The target is a putative Hsp20 from Halobacteriales.

Target sequence: MSSSVGESVLKRVLDGVGRFAGRAQERRPLATDLLESDDAYLVVFDAPDASAGDVQVRFSERSVHVRIDRTREHREGFEMRFPGRGLSLDGSVTLPAEATVDPDTASASLTTEGTLEVELPKVEDPDDGPIRISTDEGETADDETAEDTSVETDEKTTDDVDEF

Starting nanobody, numbered sequentially like the target: EVQLVESGGGLVQPGGSLRLSCVGSGRTFIAYTIGWYRQAPGQEPEFLARINSLQYAKYADSVKGRFTISRDLAKSTVYLQMDYLKPEDTAVYYCNAYDKRRGEEAWGQGTQVTVSS

Folding the sequences together gives this model.
């Protein structure tokens, strides 16, 4: 019934299926949650078996992008038969259209639970009222002040209104 | 927990270039925003540039256009490329790491940059 030929074929099939499964995992985006508080957005990515050196995070075009390049630990005395885990994983989340965030103050954290958390603080809205009547001048002080107090993207009209 | 080691300082002629490296250690390096500062004798420390783990960079006006900060998370390294150096750039250059979530800050030992003919 079972022969060494049948056993050898099974080993090749398992190895092949494993490599296929790993590549399939690599094509699927990492699972994510997007959370929102009064002051920030929080993006949570699955980051299984990743260390800090395996992870790259980038924010561009209103999206958080994550890349994980992990490796398999060598296990002395064990032989790989089904290499089913993907090694190069990625994911991204595009923030809602209304989101206004300050990427300079953003941070990333790799949790012990195997997730990557990316926090993006909201930019304090440029005054919901008229465009310039607010505090746009705060940005001329220092870089630190510009980080904290202003949104320069909304200067559709002149800010420097010394009208009265 | 995080320790920083700067390298790449030295003597360079005016108009020349140098690339400083700041290598971090510790498993939480990803959480840090890394910055470069310099201090010349008799002067207050000066902020130059910073970059967070999302690759967002910010520069002081005094060096914008001449200095470029970059970050390689996989190597736990942040670089400061300094071009068109002037004698006024002579100073000790320090790397700084700041983690807002943990309230932690660390400084490197400094590396001397001297711009002179």

All structures and effects on binding here are computed predictions, not measurements.

Is the nanobody improved by F29L and I30M in CDR1, where F29 has no steady contact and I30 packs against target V55 and A108?

It appears so: predicted binding improves, and both replacements stay. The pose shifts, M30 reaches target A52, V55, S109 and L110, and binder T28 and S53 gain contacts. Flexible methionine may suit this largely nonpolar patch, though L29, still without steady contact, could contribute indirectly.

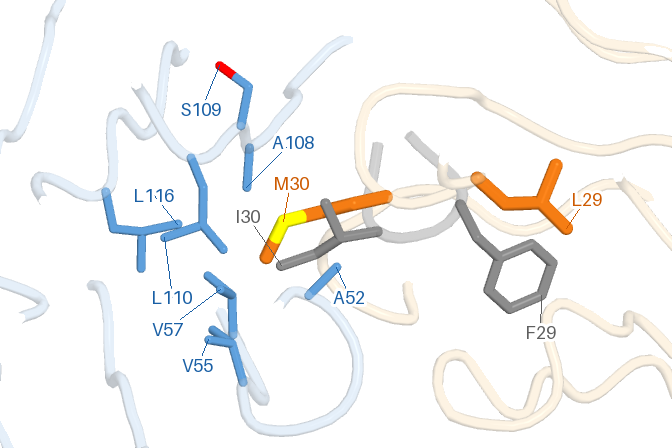
I30M and F29L near target A52, V55 and L110, with old side chains gray, new ones orange and target residues blue. Throughout, dashed lines are the polar contacts of just the one model drawn; a bond that most other predictions lack is treated as absent in the text.

Can I order L54F with R101Y without losing binding? In CDR2, L54 nestles against target V57, F59, A106, S107 and V118; in CDR3, R101 forms salt bridges with target E117 and E119.

No, predicted binding drops sharply, and no reliable complex emerges. Phenylalanine may crowd leucine's site, while tyrosine cannot supply arginine's charge.

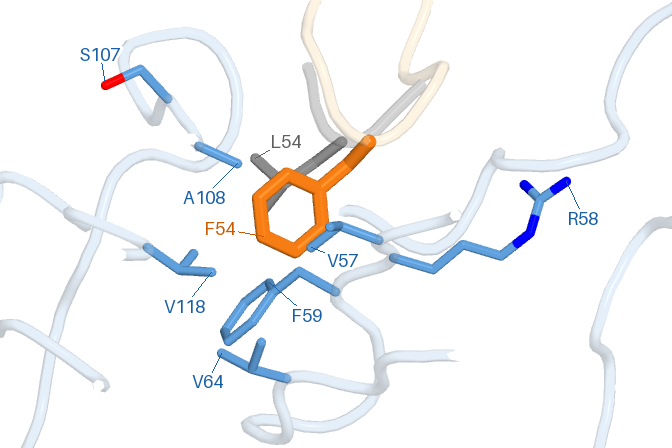
L54F laid onto the earlier pose, near target V57, F59 and V118.

Should Y56T with Y59V in CDR2 bind worse than the best design so far? Y56 rests on target P103, D104 and T149, hydrogen-bonding to the last; Y59 has no steady contact.

Yes, predicted binding is worse. T56 keeps P103 and D104 but loses T149, and in the shifted pose binder L54 leaves target F59. Threonine may lack the ring's reach.

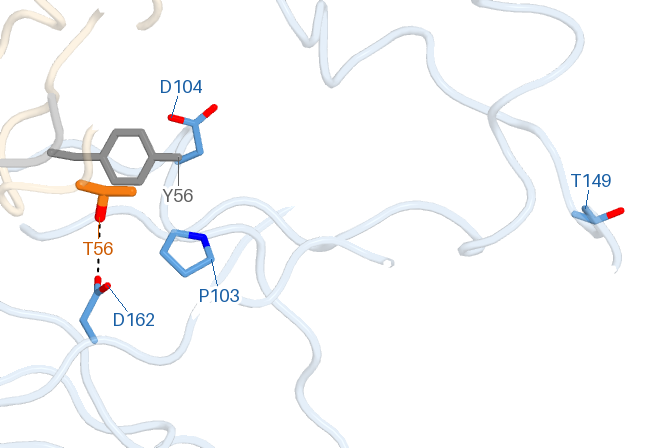
Y56T near target P103, D104 and T149.

Do R50N and L54Y improve the binder? In CDR2, R50 forms a salt bridge with target D104, while L54 sits among the target's nonpolar strand residues.

It appears not; predicted binding is far worse, with no dependable pose. The salt bridge is forfeited, and a second aromatic at 54 again suggests crowding, though neither was tested alone.

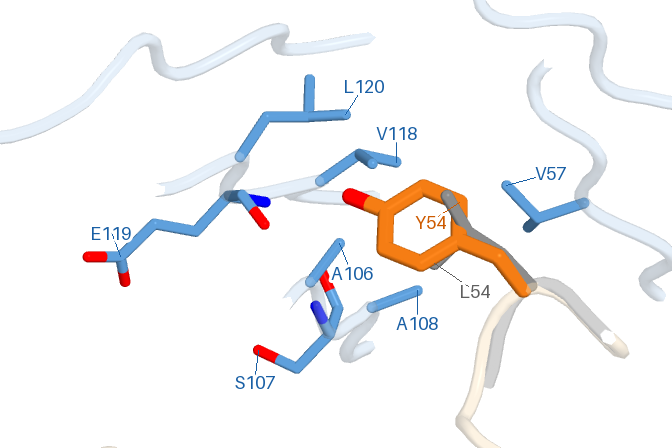
L54Y laid onto the earlier pose, near target V57, A106 and V118.

Is it safe to order R50N, S53V and Y59I together? R50 pairs with target D104, S53 touches target S107 and A108 and hydrogen-bonds to the latter's backbone, and Y59 has no steady partner.

No, binding is expected to drop. N50 loses D104, and I59 makes no steady contact. In a shifted pose, V53 packs against target V57 and A106 through A108, but has no hydroxyl for hydrogen bonding. Extra packing apparently cannot repay the polar losses.

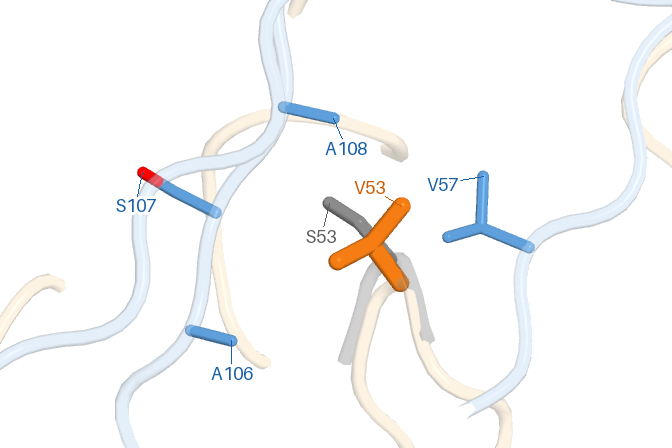
S53V near target V57, A106, S107 and A108.

Would N52E with S53W bind worse than the best design so far? In CDR2, N52 hydrogen-bonds to the target backbone at P103, D104 and A106, and S53 at A108.

Yes, far worse by prediction, and the binder cannot be placed reliably. Glutamate lacks asparagine's hydrogen-bond donor and brings negative charge near target D104; tryptophan is probably too large.

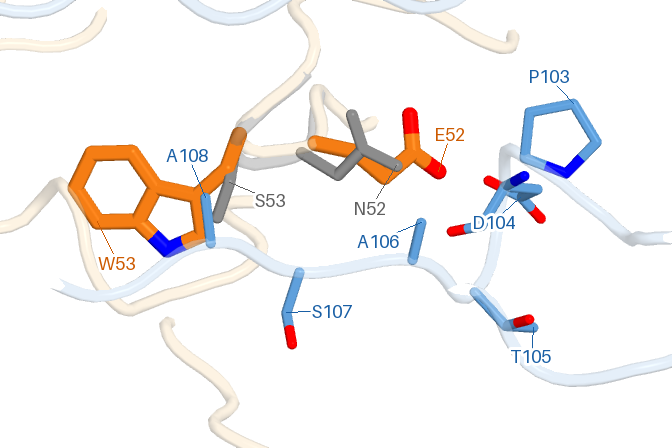
S53W and N52E laid onto the earlier pose, beside target P103 through A108.

Is the binder improved by M30E and N52D? M30 lies against target A52, V55, S109 and L110, while N52 bonds to the target backbone around D104.

It appears not; computed binding falls steeply, leaving no trustworthy pose. A charge probably suits M30's greasy patch poorly, and aspartate matches asparagine's size but cannot donate to backbone carbonyls.

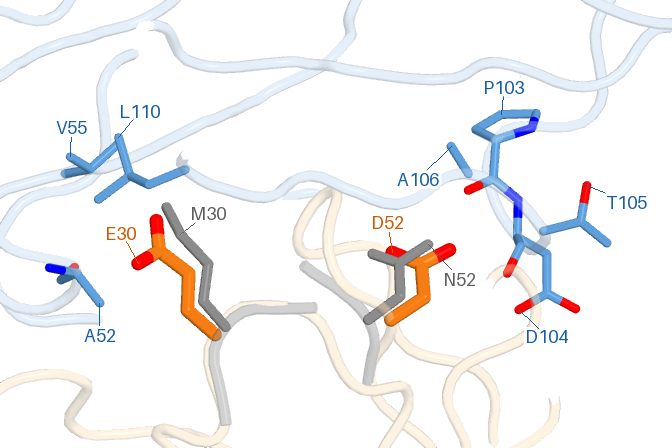
M30E and N52D laid onto the earlier pose, near target V55, L110 and D104.

Can I order Q55G with R101P and keep binding? Q55 in CDR2 only grazes target V57 and R58, while R101 pairs with target E117 and E119.

No, the prediction is weaker binding. The pose shifts, G55 brushes target F164, and P101 rests on target S107. Losing both salt bridges is a plausible cause, although binder N52, S53 and L54 also each lose a contact.

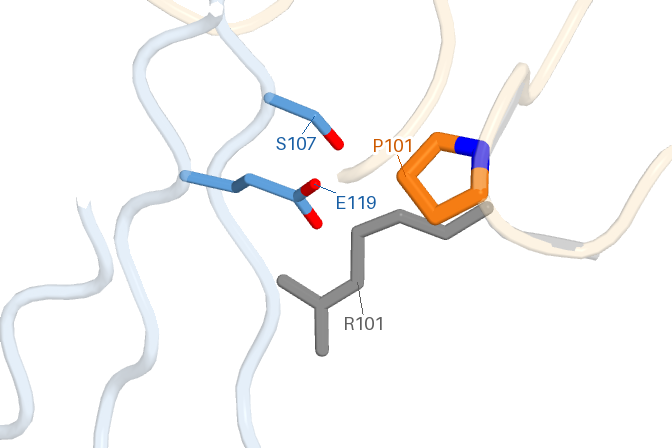
R101P near target S107 and E119, with the old binder laid onto the new pose.

Should we expect worse binding from S53H with Y56W? S53 hydrogen-bonds to the backbone of target A108, and Y56 contacts target P103, D104 and T149.

Yes, much worse, with no convincing modelled complex. Both side chains grow, so CDR2 may no longer lie close against the target.

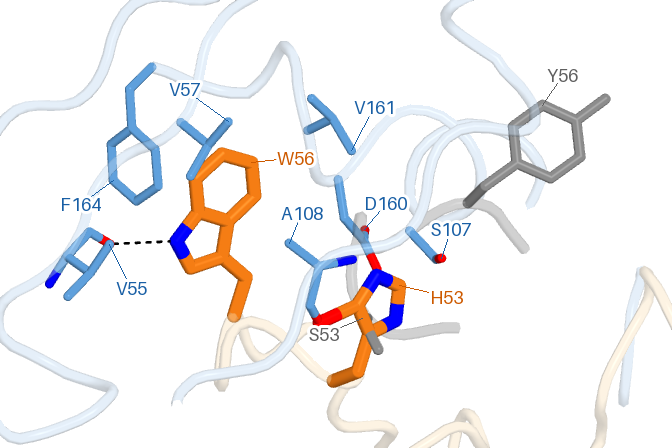
S53H and Y56W, with target V57, S107 and A108.

Do A57I in CDR2 and K100P in CDR3 improve the binder, given that neither old residue steadily touches the target?

It appears so: predicted binding improves, and both replacements are kept. I57 has no steady contact, but P100 packs on target S107. As the pose shifts, binder A31 and R101 also engage S107 and binder K58 meets target D104, while binder N52 loses A106 and L54 loses S107. Proline may stiffen CDR3 helpfully, though its effect is not isolated.

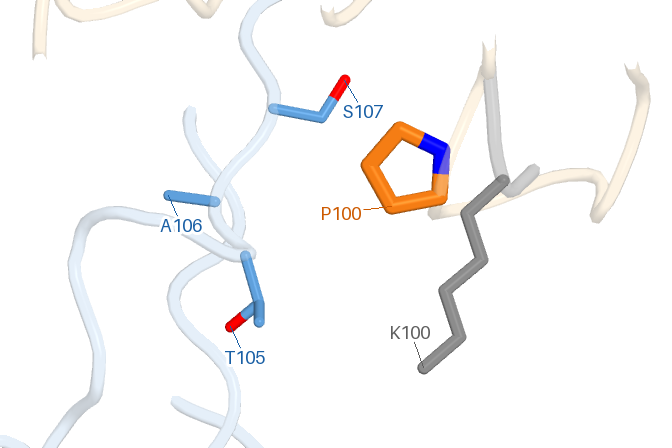
K100P near target T105, A106 and S107.

Can I order N52R with Q55V without worry? N52 now bonds to the target backbone at P103 and D104, and Q55 skims target Q56, V57 and R58.

No, predicted binding falls heavily, and the pose is undetermined. Arginine can donate hydrogen bonds but is probably too long for asparagine's place.

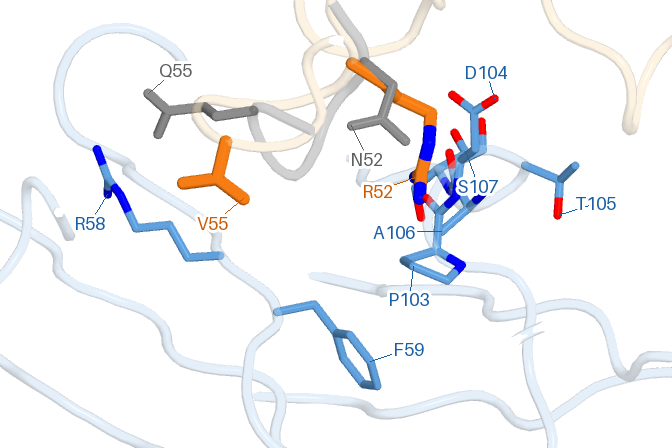
N52R and Q55V laid onto the earlier pose, near target R58, P103 and D104.

Should R50N, N52Y and S53L together bind worse than the best design so far? R50 pairs with target D104, while N52 and S53 hydrogen-bond to the target backbone.

Yes, the predicted loss is large, and no pose is credible. Removing the charge and adding bulk at both backbone contacts probably dismantles CDR2's polar anchoring.

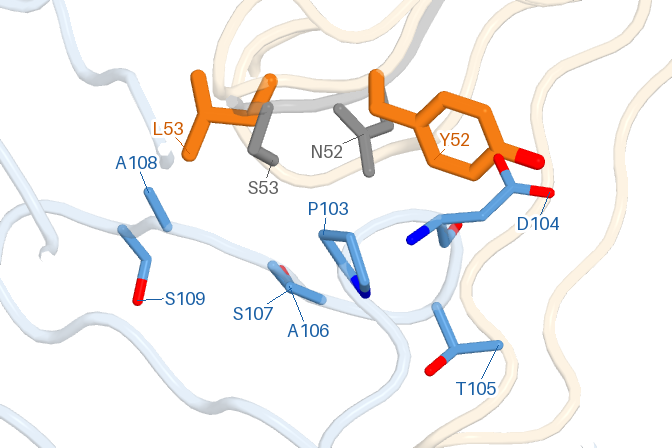
N52Y and S53L laid onto the earlier pose, beside target P103 through S109.

Is the binder improved by T28D and L29F in CDR1 with D99N in CDR3? T28 grazes target A52, L29 has no steady partner, and D99 brushes target S107.

It appears so: predicted binding improves, and all three carry forward, restoring the original F29. D28 hydrogen-bonds to target S109, while F29 and N99 make no steady contact. Binder N52 regains A106, and L54 regains S107 but leaves target F59. Aspartate suits a serine hydroxyl and may explain part of the gain.

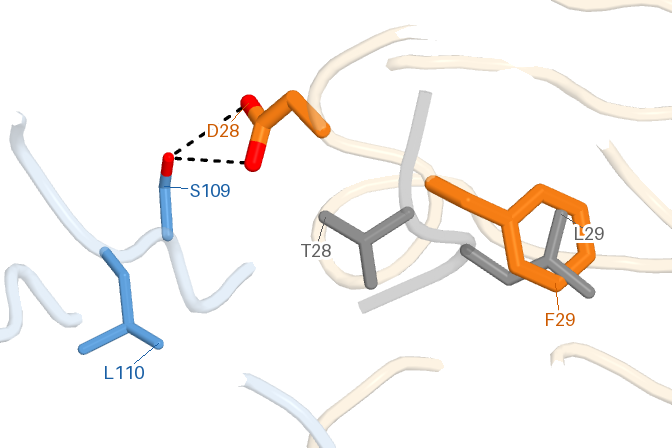
T28D and L29F near target S109 and L110, with the old binder laid onto the new pose.

Could I order T33I with S53N and retain binding? T33 in CDR1 lightly touches target D104 and A106; S53 packs against target A108 and bonds to its backbone.

No, predicted binding is far worse. Yet N53 keeps both interactions, I33 packs on target T105, and binder Y56 gains target F59. Binder A31 trades its hydrogen bond to target S107 for packing on S109, but the contacts hardly explain so large a drop.

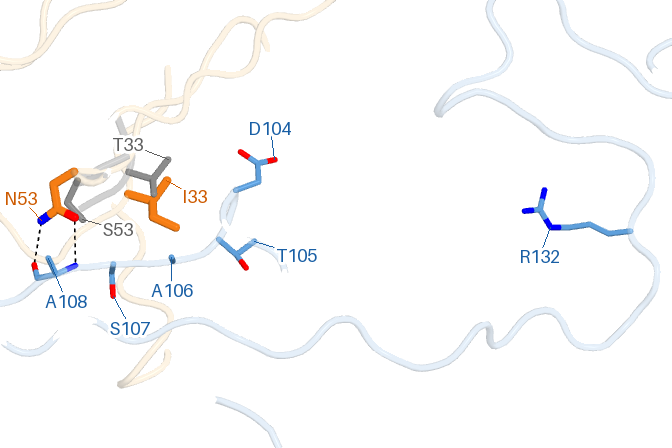
S53N and T33I near target D104, T105 and A108.

Would R50W with Y56H bind worse than the best design so far? R50 forms the salt bridge to target D104, and Y56 covers target P103 and D104.

Yes, predicted binding is much poorer, without a settled pose. Tryptophan offers bulk instead of charge, and histidine may cover the target's short helix less well.

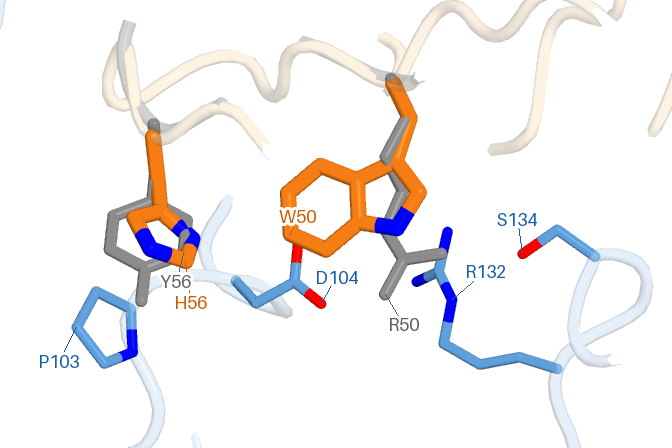
R50W and Y56H laid onto the earlier pose, near target P103 and D104.

Do Y56R, K58G and R101N improve the binder? Y56 rests on target P103 and D104, K58 in CDR2 grazes D104, and R101 touches target S107 and pairs with E117 and E119.

It appears not; predicted binding worsens. R56 keeps the packing and bridges to D104, but binder R50 loses that bridge as the pose shifts. G58 has no steady contact, and N101 merely touches E119. One new salt bridge probably cannot offset those lost.

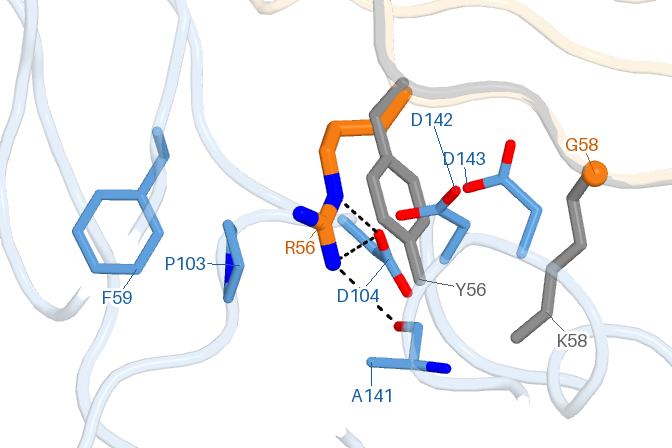
Y56R and K58G near target P103 and D104, with the old binder laid onto the new pose.

The best design overall carries T28D, I30M, A57I, D99N and K100P. It has a confidently modelled interface and is predicted to bind far better than the start.

Final sequence: EVQLVESGGGLVQPGGSLRLSCVGSGRDFMAYTIGWYRQAPGQEPEFLARINSLQYIKYADSVKGRFTISRDLAKSTVYLQMDYLKPEDTAVYYCNAYNPRRGEEAWGQGTQVTVSS

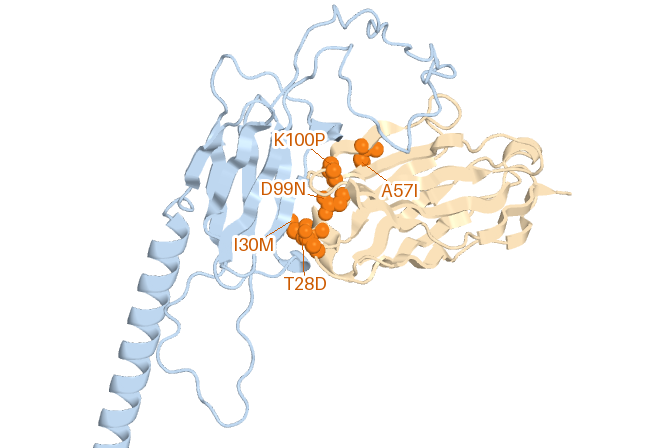
The final complex, with the target pale blue, the binder pale orange and changed side chains as orange spheres.

The predictions favor a binder that follows target P103 through L110, with compact hydrogen-bonding residues, N52 and S53, against the backbone. They favor nonpolar, nonaromatic M30 and L54 on the patches around target V55 and V57, and Y56 over target P103. Arginines at binder 50 and 101 complement target D104, E117 and E119. Binder D28 suits target S109, while A31's backbone and P100 meet target S107.

The predictions argue against removing either arginine, enlarging 52 through 54, or placing acids at 30 or 52. Every round combined replacements, so these preferences for individual positions remain inferences.